Client: The target is large ribosomal subunit protein bL21 from Chloroflexota: MKKDLYAIIETGGKQYKVSPGDKVEVDFLNVGNGKDVELEKVLFIADSGDQIIGKPVVEKAKVTATCLEESKGEKVIVFKYKNKVRYRRKKGHRQLFSKLEIRDIIKPDGKAMSKPKKAKATAGGNS

The starting antibody Fv is: VH: EVQLVESGGGLVQPGGSLRLSCAASGFTFSDYGMSWVRQAPGKGLEWVANILRLGTTTYYLDSLKGRFTISRDNAKNSLYLQMNSLRAEDTAVYYCARKDSNGKGYLDPWGQGTLVTVSS VL: DIQMTQSPSSLSASVGDRVTITCRASQGNSKRLAWYQQKPGKAPKLLLYAASTLQSGVPSRFSGSGSGTDFTLTISSLQPEDFATYYCQQEYNFLFTFGQGTKVEIK

Here is the predicted structure of the unmutated complex.
């Protein structure tokens, strides 16, 4: 029986299915490259047969992440349609995003769901 | 100039409690995770706890869970370590350290440390 | 939990020697590995991060390499001020682990 471990989060009005280790592009969060991110709008958590369903949010749950990269501040200029007048001011259209590495899903009881696996040979360490 | 200054160390009896503080300056404290690391006399470095930049997520060395609590006050640029049920093996210099903001998992800078001695 | 094993536990070398210290992680980690130098009575100082990136202000005689579970710190020409204890450290999902340390003595 294989364990399923994921959460559904909401940010920027969009929903994302995330698991520890995933890399996910979300709408721009403006947190900065390399920074810790805490995503508190958790709608649903699945952990190996246990399910926690938000109403609409799972209270006290969160997803922690590291922001790997963000698009910086570029503005998209929308062309006017009426009167066949069209102009561009800068560059083409670009979607603003934050690329996240998902680190941990934390349940309402405060327990983290991702932990390092034990190595098989560690009992033979030094001393 | 980035500075971390620990305080609150001292002599305490076994079973006692102590609260360490770390005052931060020279950087935007709320942009960084923070860490406590300890070093027993003549021994190596041992990680104690991490706290993420907002103060709502914490991680501990498993053997210290339930006895030690890391916290922060971003309005006061301060990091804390509450240590309860102290034992002789908790005797160490306790360092405050700033986690990187690059996602690379390193500590820079470190404070000078504060000595905690647990002895009858 | 990840364990970090350094070797050797201590060494002596002459000024000008090339020194290599190894760090073996119990679980693979591609890039969240750092090296620190600690002199007696002082706080540790960051030397390298991300296995091989030299921290600002650290002399270029220090270098790092490695991948998977095996990492090295190299001092290409040992200087008198390099007498210290060296630690590796790894991070996995905000959990930190230090190696036991390697004491370097200069003859």
């Amino acid at each position: 029986m294989k364990k399923d471990l994921y959460a559904i989060i909401e940010t920027g009005g969009k929903q994302y299915k995330v698991s520890p280790g995933d890399k996910v592009e979300v709408d721009f969060l403006n947190v900065g490259n390399g920074k810790d991110v805490e995503l508190e709008k958790v709608l649903f958590i699945a952990d190996s047969g246990d399910q926690i369903i938000g109403k609409p949010v799972v209270e006290k749950a969160k997803v922690t992440a590291t922001c790997l990269e963000e698009s910086k501040g570029e503005k998209v200029i929308v062309f006017k349609y009426k009167n066949k007048v069209r102009y561009r001011r800068k560059k083409g259209h670009r979607q603003l995003f934050s690329k996240l590495e998902i680190r941990d899903i934390i349940k309402p009881d405060g327990k983290a769901m991702s932990k390092p696996k034990k190595a098989k040979a560690t009992a033979g360490g030094n001393s | 100039e980035v500075q971390l200054v620990e305080s609150g160390g001292g002599l305490v009896q076994p079973g006692g409690s102590l609260r360490l503080s770390c005052a931060a300056s020279g950087f935007t404290f709320s942009d960084y995770g923070m860490s406590w690391v300890r070093q027993a006399p003549g021994k190596g470095l041992e990680w104690v706890a991490n706290i993420l930049r907002l103060g709502t997520t914490t991680y501990y060395l498993d053997s210290l869970k339930g006895r030690f609590t890391i916290s922060r006050d971003n309005a006061k640029n301060s990091l804390y370590l509450q240590m309860n049920s102290l034992r002789a093996e908790d005797t160490a210099v306790y360092y405050c350290a700033r986690k990187d903001s690059n996602g690379k998992g390193y500590l820079d800078p470190w404070g000078q440390g504060t000595l905690v001695t647990v002895s009858s | 939990d990840i364990q970090m094993t350094q070797s050797p536990s201590s060494l002596s070398a002459s000024v000008g020697d090339r020194v290599t210290i190894t760090c073996r992680a119990s679980q693979g980690n591609s890039k969240r590995l750092a090296w620190y130098q600690q002199k007696p009575g002082k706080a540790p100082k960051l030397l390298l991060y991300a296995a091989s990136t030299l921290q600002s202000g650290v002399p270029s005689r220090f270098s790092g390499s490695g991948s998977g579970t095996d990492f090295t710190l190299t001092i290409s020409s040992l200087q008198p001020e390099d007498f210290a204890t060296y630690y590796c450290q790894q991070e996995y999902n905000f959990l930190f682990t230090f190696g036991q340390g390697t004491k370097v003595e200069i003859k």

Consultant: All structures and outcomes here are computed predictions, not laboratory measurements.

Client: Numbering each chain sequentially, what does LC Arg32His + Tyr92Trp do?

Consultant: LC Arg32 forms a salt bridge with target Glu101 and lies against target Arg103, while LC Tyr92 has no steady contact. The mutant ranks lower than the starting template, and its placement is uncertain. Histidine is shorter and mostly neutral, so it may lose the salt bridge, but either mutation could be responsible.

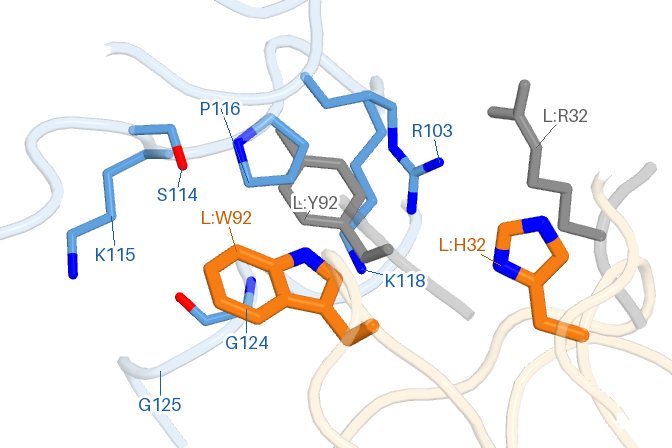
LC Arg32His + Tyr92Trp near target Arg103 and Pro116, with old side chains gray, new ones orange and target residues blue. Only one of the repeated predictions is pictured each time, with dashes for its possible hydrogen bonds; the discussion ignores those that don't recur across predictions.

Client: What about HC Leu52Phe + Tyr59His?

Consultant: In CDR-H2, Leu52 rests on target Asp36, and Tyr59 grazes target Thr64, Asp104 and Ile106. Computed binding goes down sharply. No reliable arrangement emerges, and the two mutations' effects can't be separated.

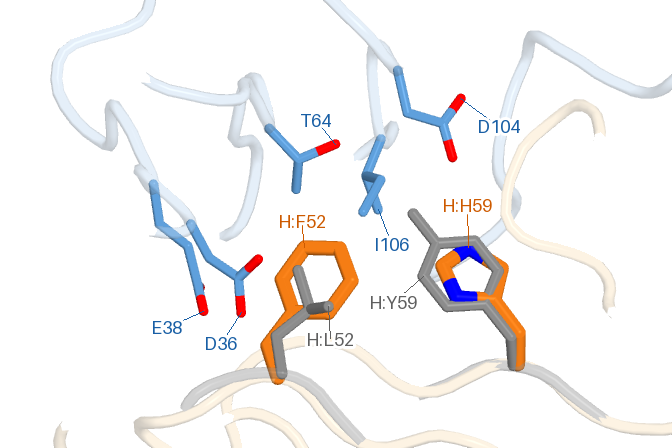
HC Leu52Phe + Tyr59His laid onto the template's pose, near target Asp36, Glu38, Thr64 and Asp104.

Client: And HC Gly103Leu?

Consultant: This CDR-H3 glycine makes a backbone-to-backbone hydrogen bond with target Gly34. The mutation is computed to be unfavorable, leaving the docking in doubt. Such a close approach of backbones may leave no room for a side chain.

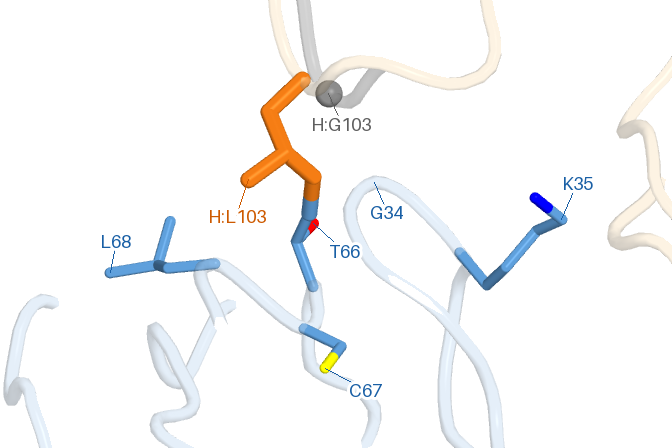
HC Gly103Leu beside target Gly34, Lys35 and Thr66.

Client: How does HC Thr56Gln fare?

Consultant: Thr56, in CDR-H2, hydrogen-bonds to target Glu38 and, through its backbone, to target Lys62. The mutant comes out far behind in the prediction, with no dependable pose. Glutamine is also polar, but its extra length probably misplaces the bonding group.

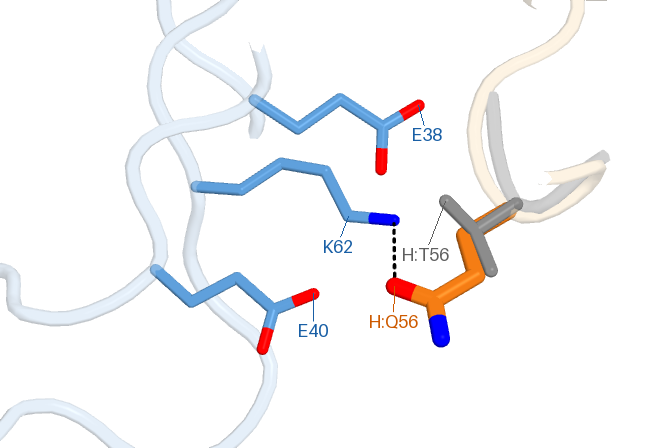
HC Thr56Gln with target Glu38, Glu40 and Lys62.

Client: What happens with LC Phe94Tyr?

Consultant: This CDR-L3 ring sits against target Thr64 and Arg103. Tyrosine ranks lower, and the complex is poorly defined. Its added hydroxyl may be crowded, or buried without a partner.

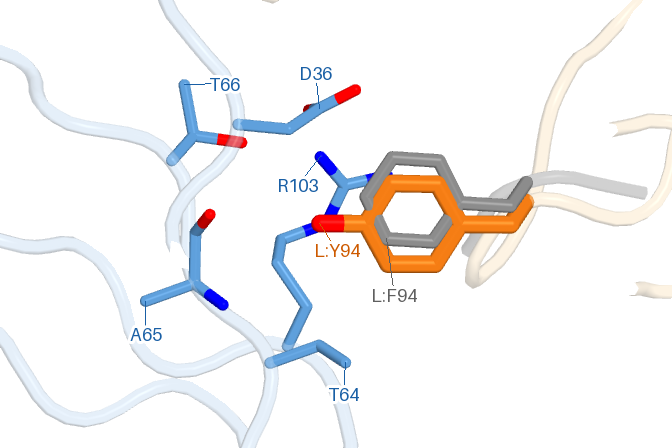
LC Phe94Tyr among target Asp36, Thr64, Ala65 and Arg103.

Client: What about HC Tyr32His?

Consultant: Tyr32, in CDR-H1, has no steady contact with the target. Computed binding goes up, and this mutant becomes the template. Histidine makes no steady contact either, so the contacts don't explain the gain.

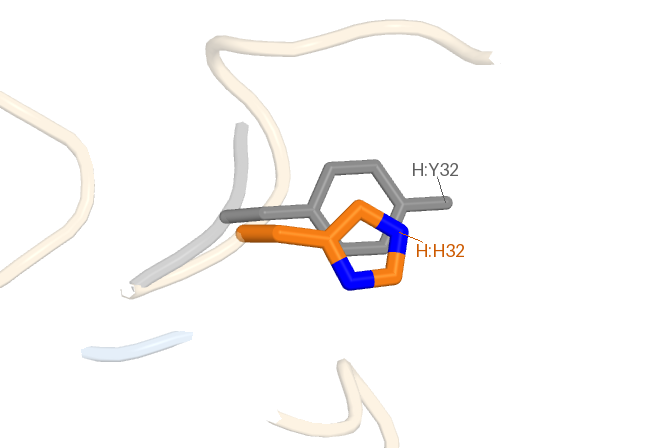
HC Tyr32His, with no target residue close enough to be drawn.

Client: And HC Leu54Ser?

Consultant: Leu54, in CDR-H2, only brushes target Glu38. The mutant comes out ahead in the prediction and is the new template, keeping HC His32. Serine hydrogen-bonds to Glu38, and a small hydroxyl plausibly suits that carboxylate better than a greasy side chain does. Elsewhere, HC Ser101 settles against target Lys35, HC Thr56 bonds to target Lys62 by its side chain instead of its backbone, and HC Lys65 approaches the like-charged target Lys115.

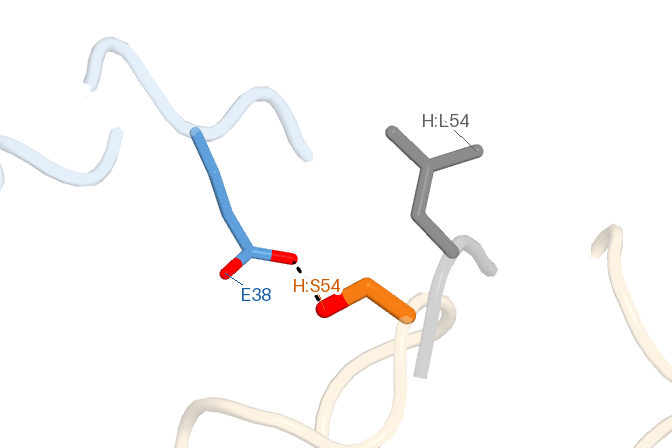
HC Leu54Ser next to target Glu38.

Client: What does LC Tyr92Arg do?

Consultant: In the current template, this CDR-L3 tyrosine leans on target Pro116. The mutation is computed to be unfavorable. Arginine finds no steady contact, and salt bridges from HC Asp31 to target Lys35 and from HC Asp62 to target Lys115 disappear, although HC Lys65 also leaves Lys115. A positive charge may be unwelcome near this lysine-rich stretch of the target.

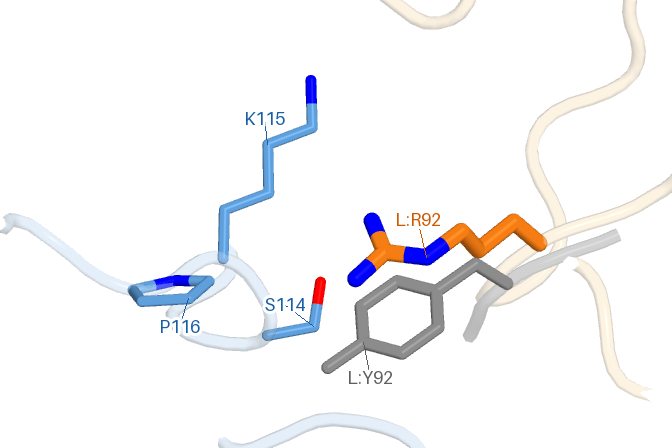
LC Tyr92Arg near target Ser114, Lys115 and Pro116.

Client: How about LC Glu91Tyr + Asn93Asp?

Consultant: Both CDR-L3 residues hold target Arg103. Glu91 forms a salt bridge with it, while Asn93 lies against it and hydrogen-bonds to its side chain and backbone, as well as to the backbone of target Ser114. The mutant ranks far lower and cannot be placed with confidence. Tyrosine removes a charge, and aspartate lacks asparagine's hydrogen-bond donor, so either could loosen the hold on Arg103.

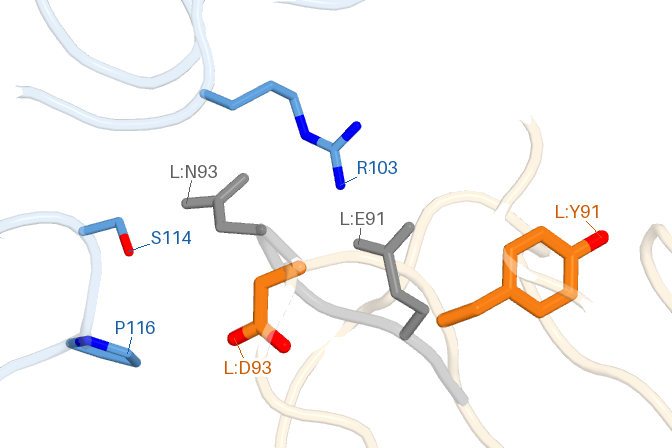
LC Glu91Tyr + Asn93Asp laid onto the template's pose, near target Arg103, Ser114 and Pro116.

Client: And HC Tyr59Pro?

Consultant: Tyr59 now hydrogen-bonds to target Asp104. With proline, computed binding goes down steeply and the pose is unresolved. Proline cannot supply that bond and may also distort the binder's backbone.

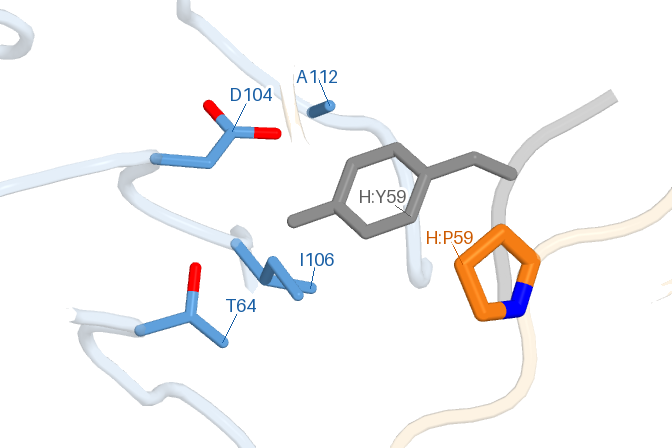
HC Tyr59Pro with target Thr64, Asp104 and Ile106.

Client: What comes of HC Leu52Ile + Asn102Tyr?

Consultant: Leu52 now lies against target Glu38 and Thr64, and Asn102, in CDR-H3, just reaches target Gly34. The pair comes out far behind in the prediction, without a trustworthy placement. Isoleucine's branching near the backbone might fit poorly, or tyrosine might crowd the loop beside HC Gly103. Neither is tested alone.

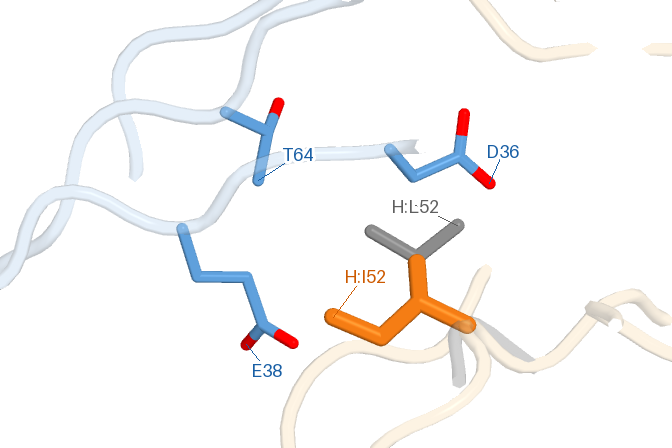
HC Leu52Ile, from the double mutant laid onto the template's pose, near target Asp36, Glu38 and Thr64.

Client: What about LC Tyr92His?

Consultant: The template still has Tyr92 against target Pro116. The mutant ranks about the same, so tyrosine stays. Histidine lightly touches target Arg103 instead, and the salt bridge between HC Asp31 and target Lys35 is lost. That suggests neither this bridge nor the Pro116 contact is essential, and that arginine's cost at this position has another source, perhaps its charge.

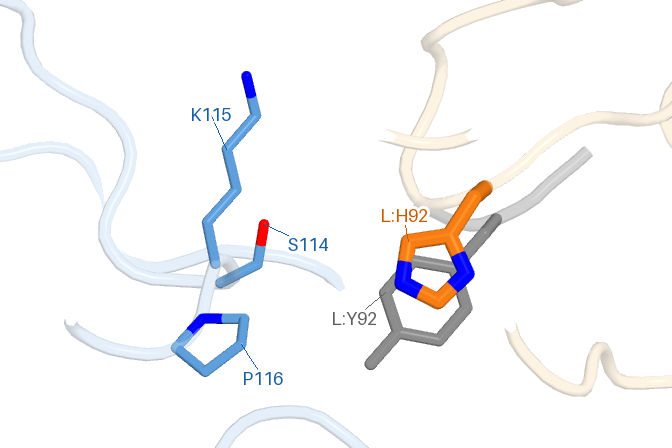
LC Tyr92His near target Ser114, Lys115 and Pro116.

Client: And HC Leu52Phe + LC Leu95Arg?

Consultant: HC Leu52 contacts target Glu38 and Thr64, and LC Leu95, in CDR-L3, rests against target Lys115. Computed binding goes up substantially, making this the template. HC Phe52 spans target Asp36, Glu38 and Thr64, while LC Arg95 has no steady contact. HC Arg53 gains a backbone hydrogen bond to Asp36, HC Thr57 presses on Glu38, and LC Phe94 meets Thr64. HC Asp31 lets go of target Lys35, and HC Thr56 loses its side-chain bond to target Lys62.

The broad ring may cover these target strands better, though neither mutation is isolated. Phe52 also appears in the much lower-ranked mutant with HC Tyr59His, so that loss may reflect the histidine or the earlier template.

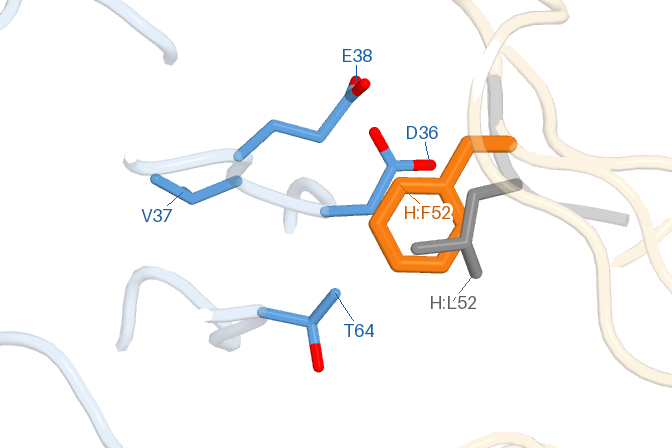
HC Leu52Phe, from the double mutant, beside target Asp36, Val37, Glu38 and Thr64.

Client: What does LC Phe94Ile do?

Consultant: Phe94 now touches target Asp36, Thr64, Ala65 and Arg103. The mutation is computed to be strongly unfavorable. Isoleucine keeps only the Arg103 contact, and LC Asn93 no longer lies against that residue. Since tyrosine also ranks lower here, the site seems to need a flat ring with a nonpolar edge.

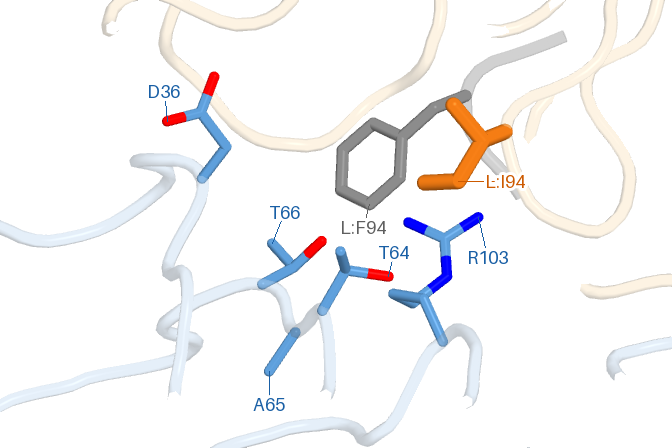
LC Phe94Ile among target Asp36, Thr64, Ala65 and Arg103.

Client: Which design is best overall?

Consultant: The one carrying HC Tyr32His + Leu52Phe + Leu54Ser and LC Leu95Arg. It ranks far higher than the start, with a confidently predicted interface.

Its sequence is: VH: EVQLVESGGGLVQPGGSLRLSCAASGFTFSDHGMSWVRQAPGKGLEWVANIFRSGTTTYYLDSLKGRFTISRDNAKNSLYLQMNSLRAEDTAVYYCARKDSNGKGYLDPWGQGTLVTVSS VL: DIQMTQSPSSLSASVGDRVTITCRASQGNSKRLAWYQQKPGKAPKLLLYAASTLQSGVPSRFSGSGSGTDFTLTISSLQPEDFATYYCQQEYNFRFTFGQGTKVEIK

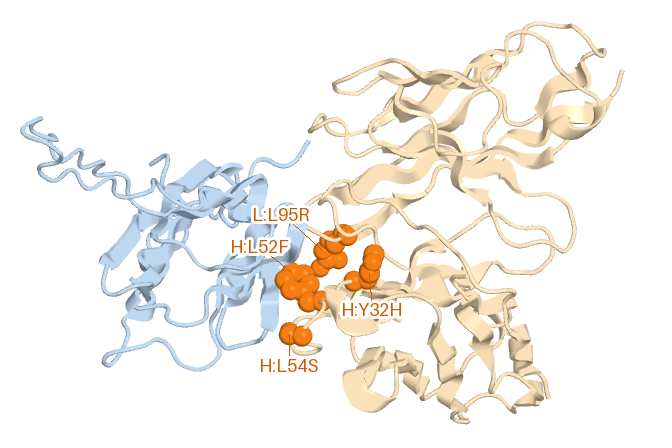
The whole final complex, with the target pale blue, the binder pale orange and side chains that differ from the start as orange spheres.

Client: So what does this target want from a binder?

Consultant: The predictions favor an interface carried mainly by CDR-H2 and CDR-L3. Target Glu38 suits short hydroxyl side chains, supplied by HC Ser54, Thr56 and Thr57. The patch around target Asp36 and Thr64 takes the rings of LC Phe94 and HC Phe52, the latter supported only together with LC Arg95. HC Arg53 pairs with target Asp36, HC Tyr59 bonds to target Thr64 and Asp104, and HC Gly103 meets the backbone of target Gly34. LC Glu91 and Asn93 hold target Arg103, and LC Arg32 pairs with target Glu101, although these three are changed only in double mutants. HC His32 is favored for reasons the contacts don't show.

The predictions argue against a longer side chain at HC 56, proline at HC 59, bulk at HC 103, arginine at LC 92, and even conservative replacements for LC Phe94.